Target, the endoribonuclease YbeY from Candidatus Moranbacteria: MDIEIVGKTKKRIAGSFIEKIIKKTLAVSGKKVAGFSVSVVFADKGKILEINQKYRKINKATDILSFNYSSGYNKKKIEGELFLCPEVIEKSAKDQEVSFQKELAFVLSHGILHLLGFRHGKKMYKLQDNVCEILNPKS

Starting design, a 66-residue minibinder: MKFYKLLVVLKPKDGGEPEVVSQFYVLEENAEEAIEYYRSRGYIVIEIDPEPIEMTEEEYRKFNLS

Here is the predicted structure of the unmutated complex.
Amino acid sequence: MDIEIVGKTKKRIAGSFIEKIIKKTLAVSGKKVAGFSVSVVFADKGKILEINQKYRKINKATDILSFNYSSGYNKKKIEGELFLCPEVIEKSAKDQEVSFQKELAFVLSHGILHLLGFRHGKKMYKLQDNVCEILNPKS
Amino acid sequence: MKFYKLLVVLKPKDGGEPEVVSQFYVLEENAEEAIEYYRSRGYIVIEIDPEPIEMTEEEYRKFNLS
């Protein structure tokens, strides 16, 4: 498992917590992977808006963008890049009255599930909820 | 495959302006569950277009980054 964490953010985020979220998401997903290489990049609202505009033509910030670089053969090697916007995540956490850590786990697990081939739907959402519950024992 | 484009919007409790926090495409058959899921988390969910759009799997992968 190869996890690279790139960029600085005003919000303090432990790299070990990022790794914990990713490992738990892999575990609850039930996917068997031969290799896992992911870059997690912190971006402010301006930067993530630029990326969203460039690749999706959407002139808005977002909490996460997931780029899947994995090969499609019978190889189970996951390669990807996740752009996270802590500013959007923090605002969502505040308005939902949950901790930043819980919302980060929700958003990041979502991005990992995208890389694993899950689509929006009940199965993905149950897995995200499981990760958030495991990592937030008070909920 | 047919997809709806969904917009996930925060309505701040302090009376600030609503803010988009996510946009994604969801399979037509999964749209109701996606809408219900995000609404149960307190978000406003908006369908961008009145009709679903047809996309190949390759097109979907290019555009569905969130």
């Amino acid at each position: 498992m190869d996890i690279e964490i790139v960029g600085k953010t005003k919000k303090r985020i432990a790299g070990s917590f990022i790794e914990k979220i990713i490992k738990k998401t892999l575990a609850v997903s039930g996917k068997k992977v031969a290799g896992f290489s992911v870059s997690v990049v912190f971006a402010d609202k301006g930067k993530i808006l630029e990326i969203n505009q460039k690749y999706r033509k959407i002139n808005k910030a977002t909490d996460i963008l997931s780029f899947n670089y994995s090969s499609g053969y019978n190889k189970k090697k996951i390669e990807g890049e996740l752009f996270l916007c802590p500013e959007v995540i923090e605002k969502s956490a505040k308005d939902q009255e949950v901790s930043f850590q819980k919302e980060l786990a929700f958003v990041l697990s979502h991005g990992i599930l995208h890389l694993l081939g899950f689509r929006h739907g009940k199965k993905m959402y149950k897995l995200q909820d499981n990760v958030c519950e495991i990592l937030n024992p008070k909920s | 495959m047919k997809f709806y484009k969904l917009l996930v919007v925060l309505k701040p409790k302090d009376g600030g302006e609503p803010e988009v926090v996510s946009q994604f495409y969801v399979l037509e058959e999964n749209a109701e569950e996606a809408i219900e899921y995000y609404r149960s988390r307190g978000y406003i969910v908006i369908e961008i277009d009145p009709e679903p759009i047809e996309m190949t799997e390759e097109e979907y992968r290019k555009f569905n980054l969130s």

The binder's second strand runs along target residues 56–63, with V21 pairing backbone to backbone with target D63. Its first helix lies against target F106, K122 and Y125, and its second helix meets target R119. The C-terminal tail reaches target R56 and a histidine cluster formed by target H110, H114 and H120.

All structures here are predictions, and every outcome is computed from them rather than measured. Each candidate is built on the best design so far, the reference, and compared with it.

## R41I

With R41I, predicted affinity decreases. In the starting design, R41 on the first helix forms a salt bridge with target E103, hydrogen-bonds to target Q96 and rests against target F106. Isoleucine cannot supply the polar interactions, which may be the cost in this background, but the candidate has no reliable modelled pose to confirm that.

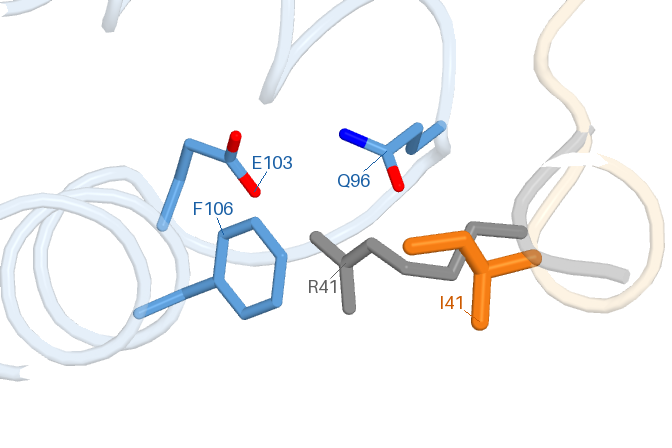
R41I laid onto the reference pose, with the old side chain in gray, the new one in orange and target Q96, E103 and F106 in blue. Dashes in these pictures mark polar contacts in a single prediction; the text goes by what most predictions agree on, which may be fewer bonds.

## E33D

E33D is expected to enhance affinity and becomes the reference. The shorter acid on the first helix stays against target K122 but gives up a hydrogen bond to its backbone, while binder Y38 gains contact with target H120. The helix may settle a little differently, though the contacts offer no firm explanation.

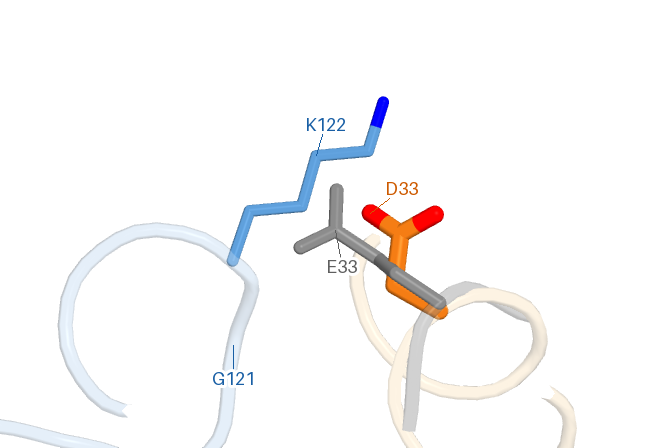
E33D beside target G121 and K122.

## F63A

Predicted affinity falls sharply with F63A. This second-helix phenylalanine only grazes target R56, yet without it the binder cannot be placed with confidence. So slight a contact hardly explains the loss; the ring may instead support the binder's own fold near the tail.

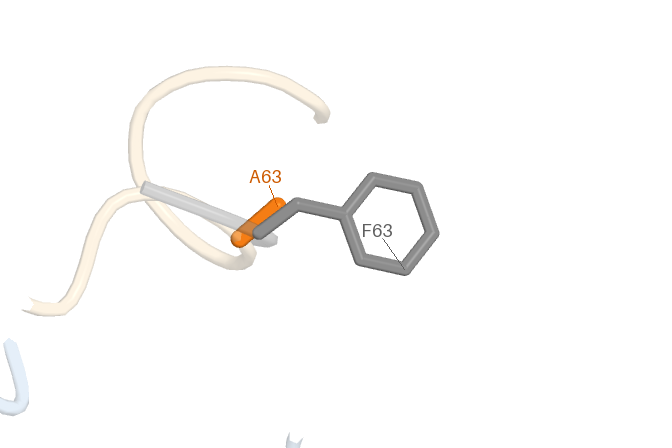
F63A, with no target residue close enough to be drawn.

## D33A

D33A lowers predicted affinity, so aspartate stays. D33 lies against target K122, whereas the alanine candidate's pose is uncertain. A methyl group probably offers too little to the lysine, having neither a complementary charge nor much surface.

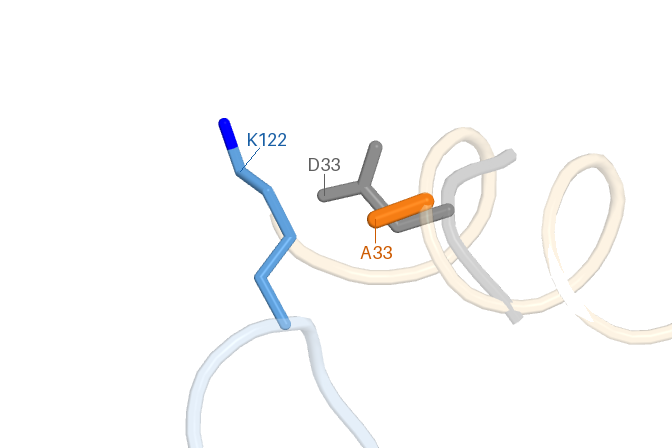
D33A beside target K122.

## M1F + R41K

Together, M1F + R41K are expected to reduce affinity greatly. In the reference, M1 at the start of the first strand just brushes target R119, while R41 engages target Q96, E103 and F106. Lysine keeps the charge but lacks arginine's reach and hydrogen-bonding geometry, and phenylalanine adds bulk at the N-terminus. No dependable pose emerges, and either substitution could be responsible.

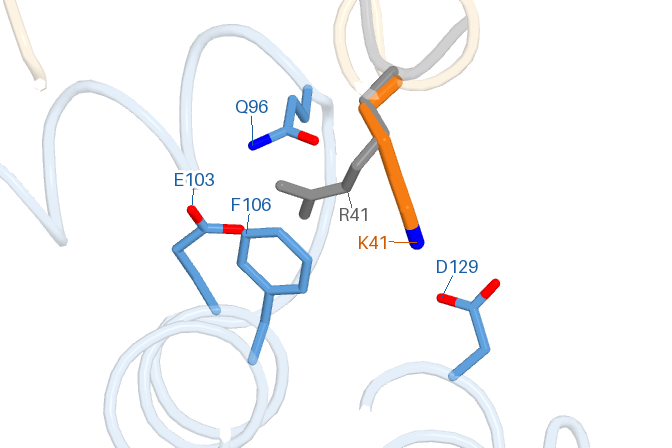
R41K laid onto the reference pose, with target Q96, E103, F106 and D129.

## L10F

L10F leaves predicted affinity essentially unchanged and is not kept. Leucine on the first strand touches target K91, S92 and D95, and phenylalanine retains only D95. Nearby contacts reshuffle: binder K13 loses its salt bridge to target E97, for instance, and binder E19 trades target K45 for K60. The gains and losses appear to cancel.

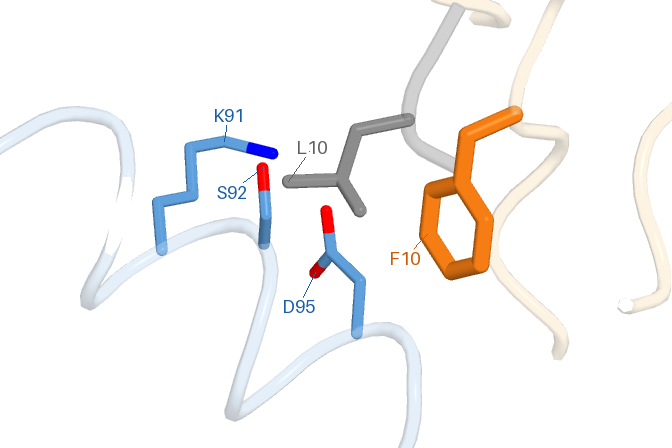
L10F with target K91, S92 and D95.

## Q23D + S66E

A large decrease in predicted affinity follows Q23D + S66E. In the reference, Q23 on the second strand lies against target I58 and hydrogen-bonds through its backbone to target R56. The binder's terminal S66 also bonds to that arginine, while its backbone engages the target histidines. The candidate has no trustworthy pose. Acids might seem suited to an arginine's neighborhood, but carboxylates are costly to bury and glutamate may crowd the tail's site. The two effects cannot be separated here.

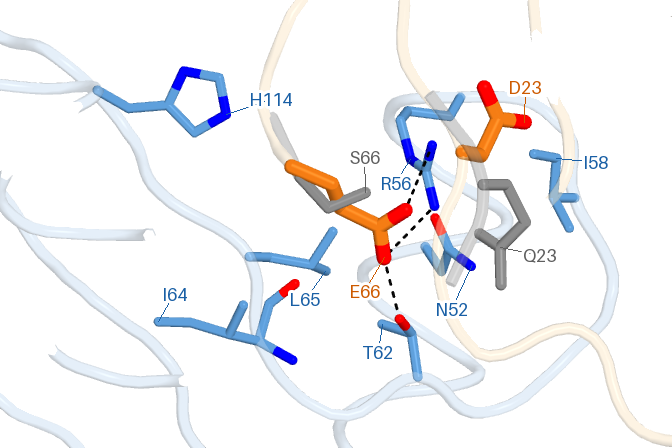
S66E and Q23D with target N52, R56, I58, T62, I64, L65 and H114.

## L7E

L7E increases predicted affinity substantially and is carried forward. Leucine at this first-strand position has no persistent contact with the target, whereas glutamate forms a salt bridge with target K60. Binder F63 also settles against target R56. The new charge pair is the likeliest source of the gain, extending the interface without giving up an existing contact.

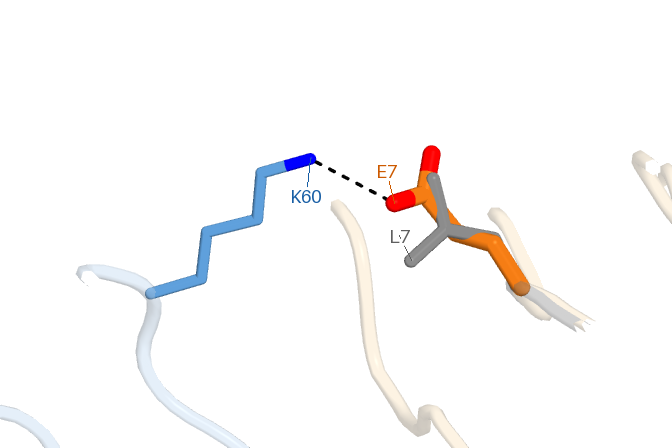
L7E beside target K60.

## S66G

S66G is expected to reduce affinity. The binder's last residue keeps its backbone hydrogen bonds to target H110, H114 and H120, but the bond to target R56 disappears with the serine side chain. Binder F63 also loses target R56, and binder N64 loses its hydrogen bond to target H114. The hydroxyl probably helps position the tail, which flexible glycine would do less well.

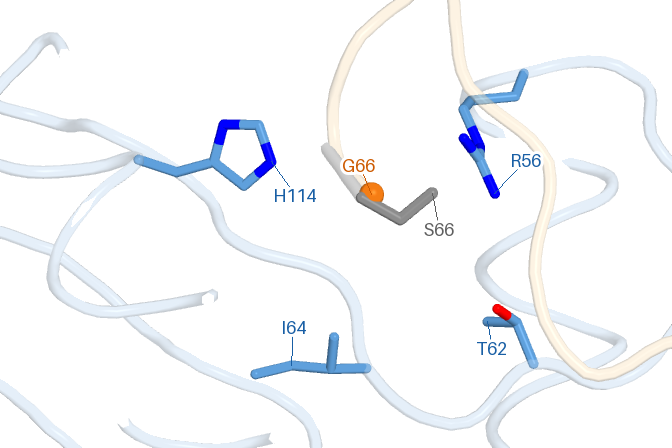
S66G with target R56, T62, I64 and H114.

## M1K + D33R

Predicted affinity drops steeply for M1K + D33R. M1, which rests on target R119 in this reference, becomes a positive charge close to that arginine. Binder D33 by now forms a salt bridge with target K122, and arginine keeps the packing but loses the bridge. Binder L27 also loses contact with target R119. Both substitutions put like charges together, so repulsion is plausible, although neither is tested alone.

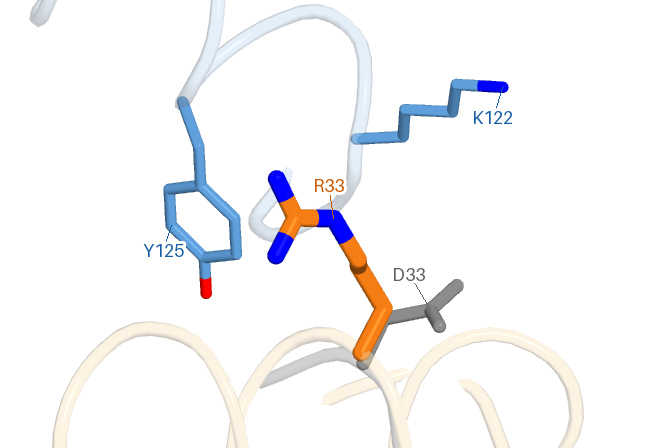
D33R with target K122 and Y125.

## D33Y

With D33Y, predicted affinity increases, giving a new reference. Tyrosine forgoes the salt bridge to target K122 but lies against both that lysine and target Y125. The broader aromatic surface seems to outweigh the lost charge pair, as well as the loss of contact between binder F63 and target R56.

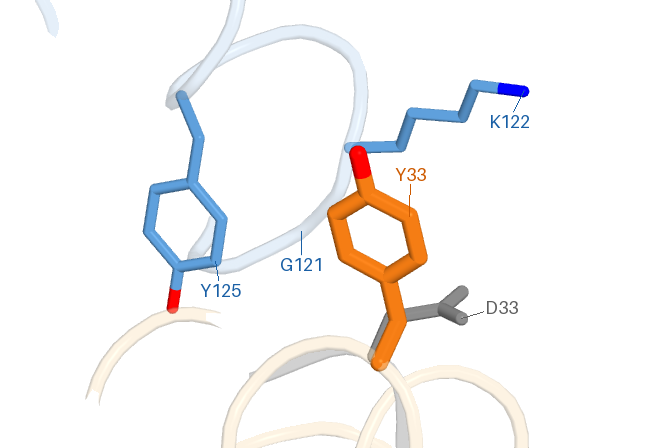
D33Y with target G121, K122 and Y125.

## V26H

V26H is expected to weaken binding severely. Valine on the second strand sits against target H120, which binder F24, N30 and S66 also contact. Histidine is larger and more polar and may not fit this busy spot, though the candidate's placement is too uncertain to show a specific clash.

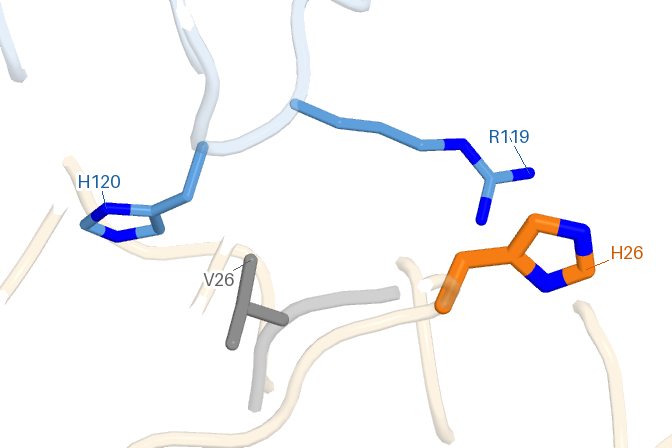
V26H laid onto the reference pose, with target R119 and H120.

## V9A + R41I

V9A + R41I raises predicted affinity, and both substitutions are kept. Position 9, on the first strand, makes no lasting target contact before or after. I41 stays on target F106 but loses arginine's polar links to target Q96 and E103. Elsewhere, binder L10 shifts from target K91 to Q96, binder K13 and V21 gain packing on target E97 and D63 respectively, and contacts from binder M1 and E19 are lost.

R41I alone lowers predicted affinity in the starting design, so context matters. V9A may let the binder accommodate isoleucine, but E7 and Y33 are also new since then, and no candidate isolates V9A.

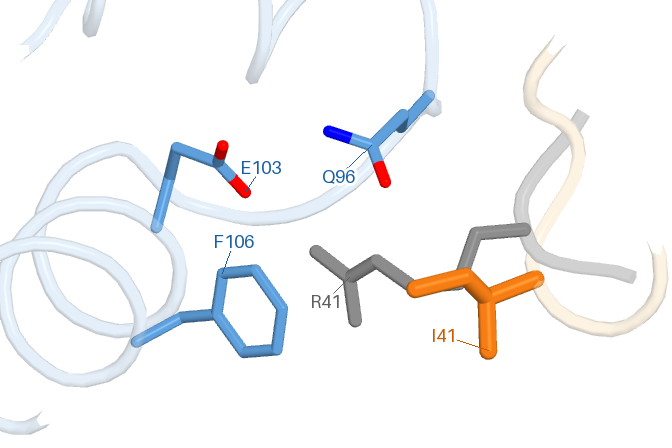
R41I with target Q96, E103 and F106.

## Y33E

Y33E, which restores the starting residue, decreases predicted affinity. Glutamate keeps contact with target G121 and K122 and regains the hydrogen bond to the K122 backbone. Among other shifts, however, both it and binder A34 lose target Y125. New polar contacts apparently do not make up for that packing, in keeping with the earlier preference for aspartate over glutamate and tyrosine over aspartate.

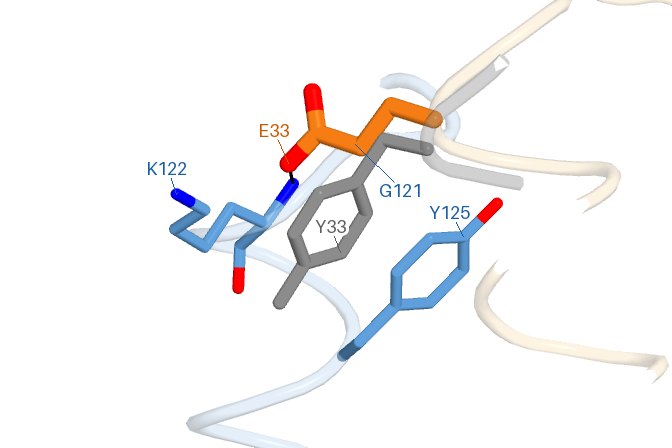
Y33E with target G121, K122 and Y125.

## Y38P

Y38P brings a large loss of predicted affinity. Y38 lies against target Y125 from within the first helix, and the proline candidate has no convincing pose. Proline removes both the ring and a backbone hydrogen-bond donor, so it probably distorts a helix that presents several interface residues.

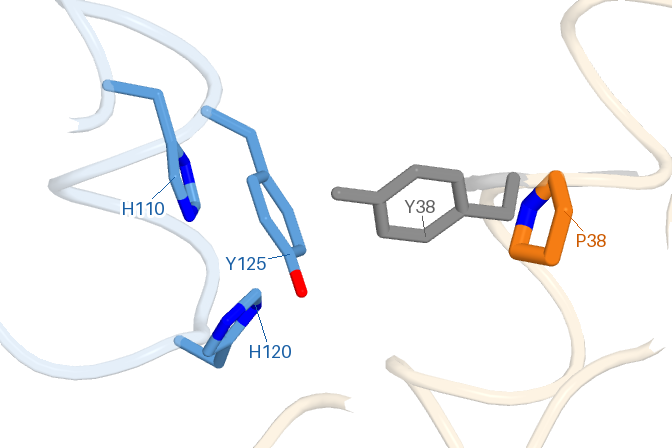
Y38P laid onto the reference pose, with target H110, H120 and Y125.

## E57Q

Predicted affinity holds about steady with E57Q, and the reference stands. E57 on the second helix forms a salt bridge with target R119, while glutamine finds no stable partner on the target. The bridge seems to contribute little, perhaps because water competes for both charges.

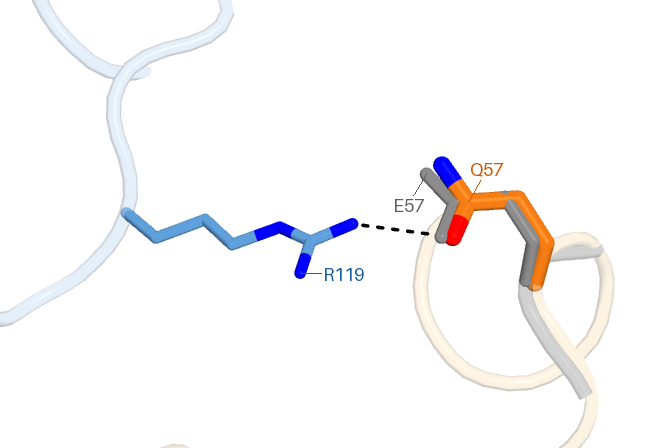
E57Q beside target R119.

## The resulting design

The best design overall is the V9A + R41I candidate. It carries L7E + V9A + E33Y + R41I relative to the start, with much higher predicted affinity and a confidently modelled interface.

Its sequence: MKFYKLEVALKPKDGGEPEVVSQFYVLEENAEYAIEYYRSIGYIVIEIDPEPIEMTEEEYRKFNLS

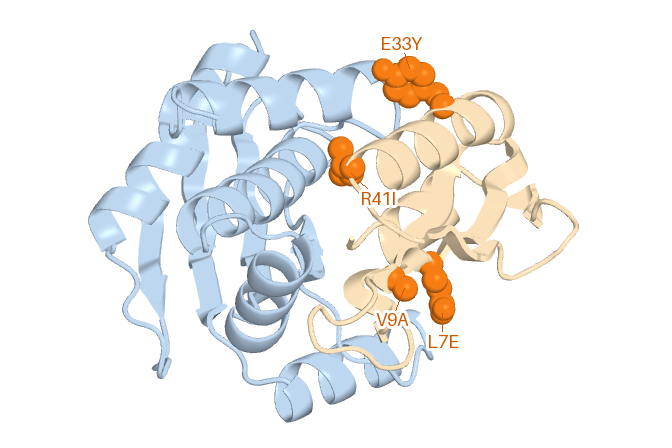
The whole final complex, with the target in pale blue, the binder in pale orange and the side chains that differ from the start as orange spheres.

## What this target wants

The predictions favor a binder held by backbone hydrogen bonds from V21 and Q23 on the second strand and from L65 and S66 in the tail, the last reaching the target's histidine cluster. Serine suits that terminal position because it also bonds to target R56. On the binder's sheet, the preference is for glutamate at 7, opposite target K60, and a compact hydrophobic residue at 26, against target H120.

Along the first helix, aromatic packing is favored, with binder Y33, Y37 and Y38 gathered around target Y125. Binder position 41 contacts target F106 as either arginine or isoleucine, but isoleucine comes out ahead only in the company of E7, A9 and Y33. Binder F63 is worth keeping despite its modest contact, whereas positions 10 and 57 tolerate the substitutions tried.

The predictions disfavor proline in the first helix, histidine at 26, and trimming the side chains at 33, 63 or 66. On the less direct evidence of paired substitutions, they also argue against positive charges facing target R119 and K122, and against acids at binder positions 23 and 66 together.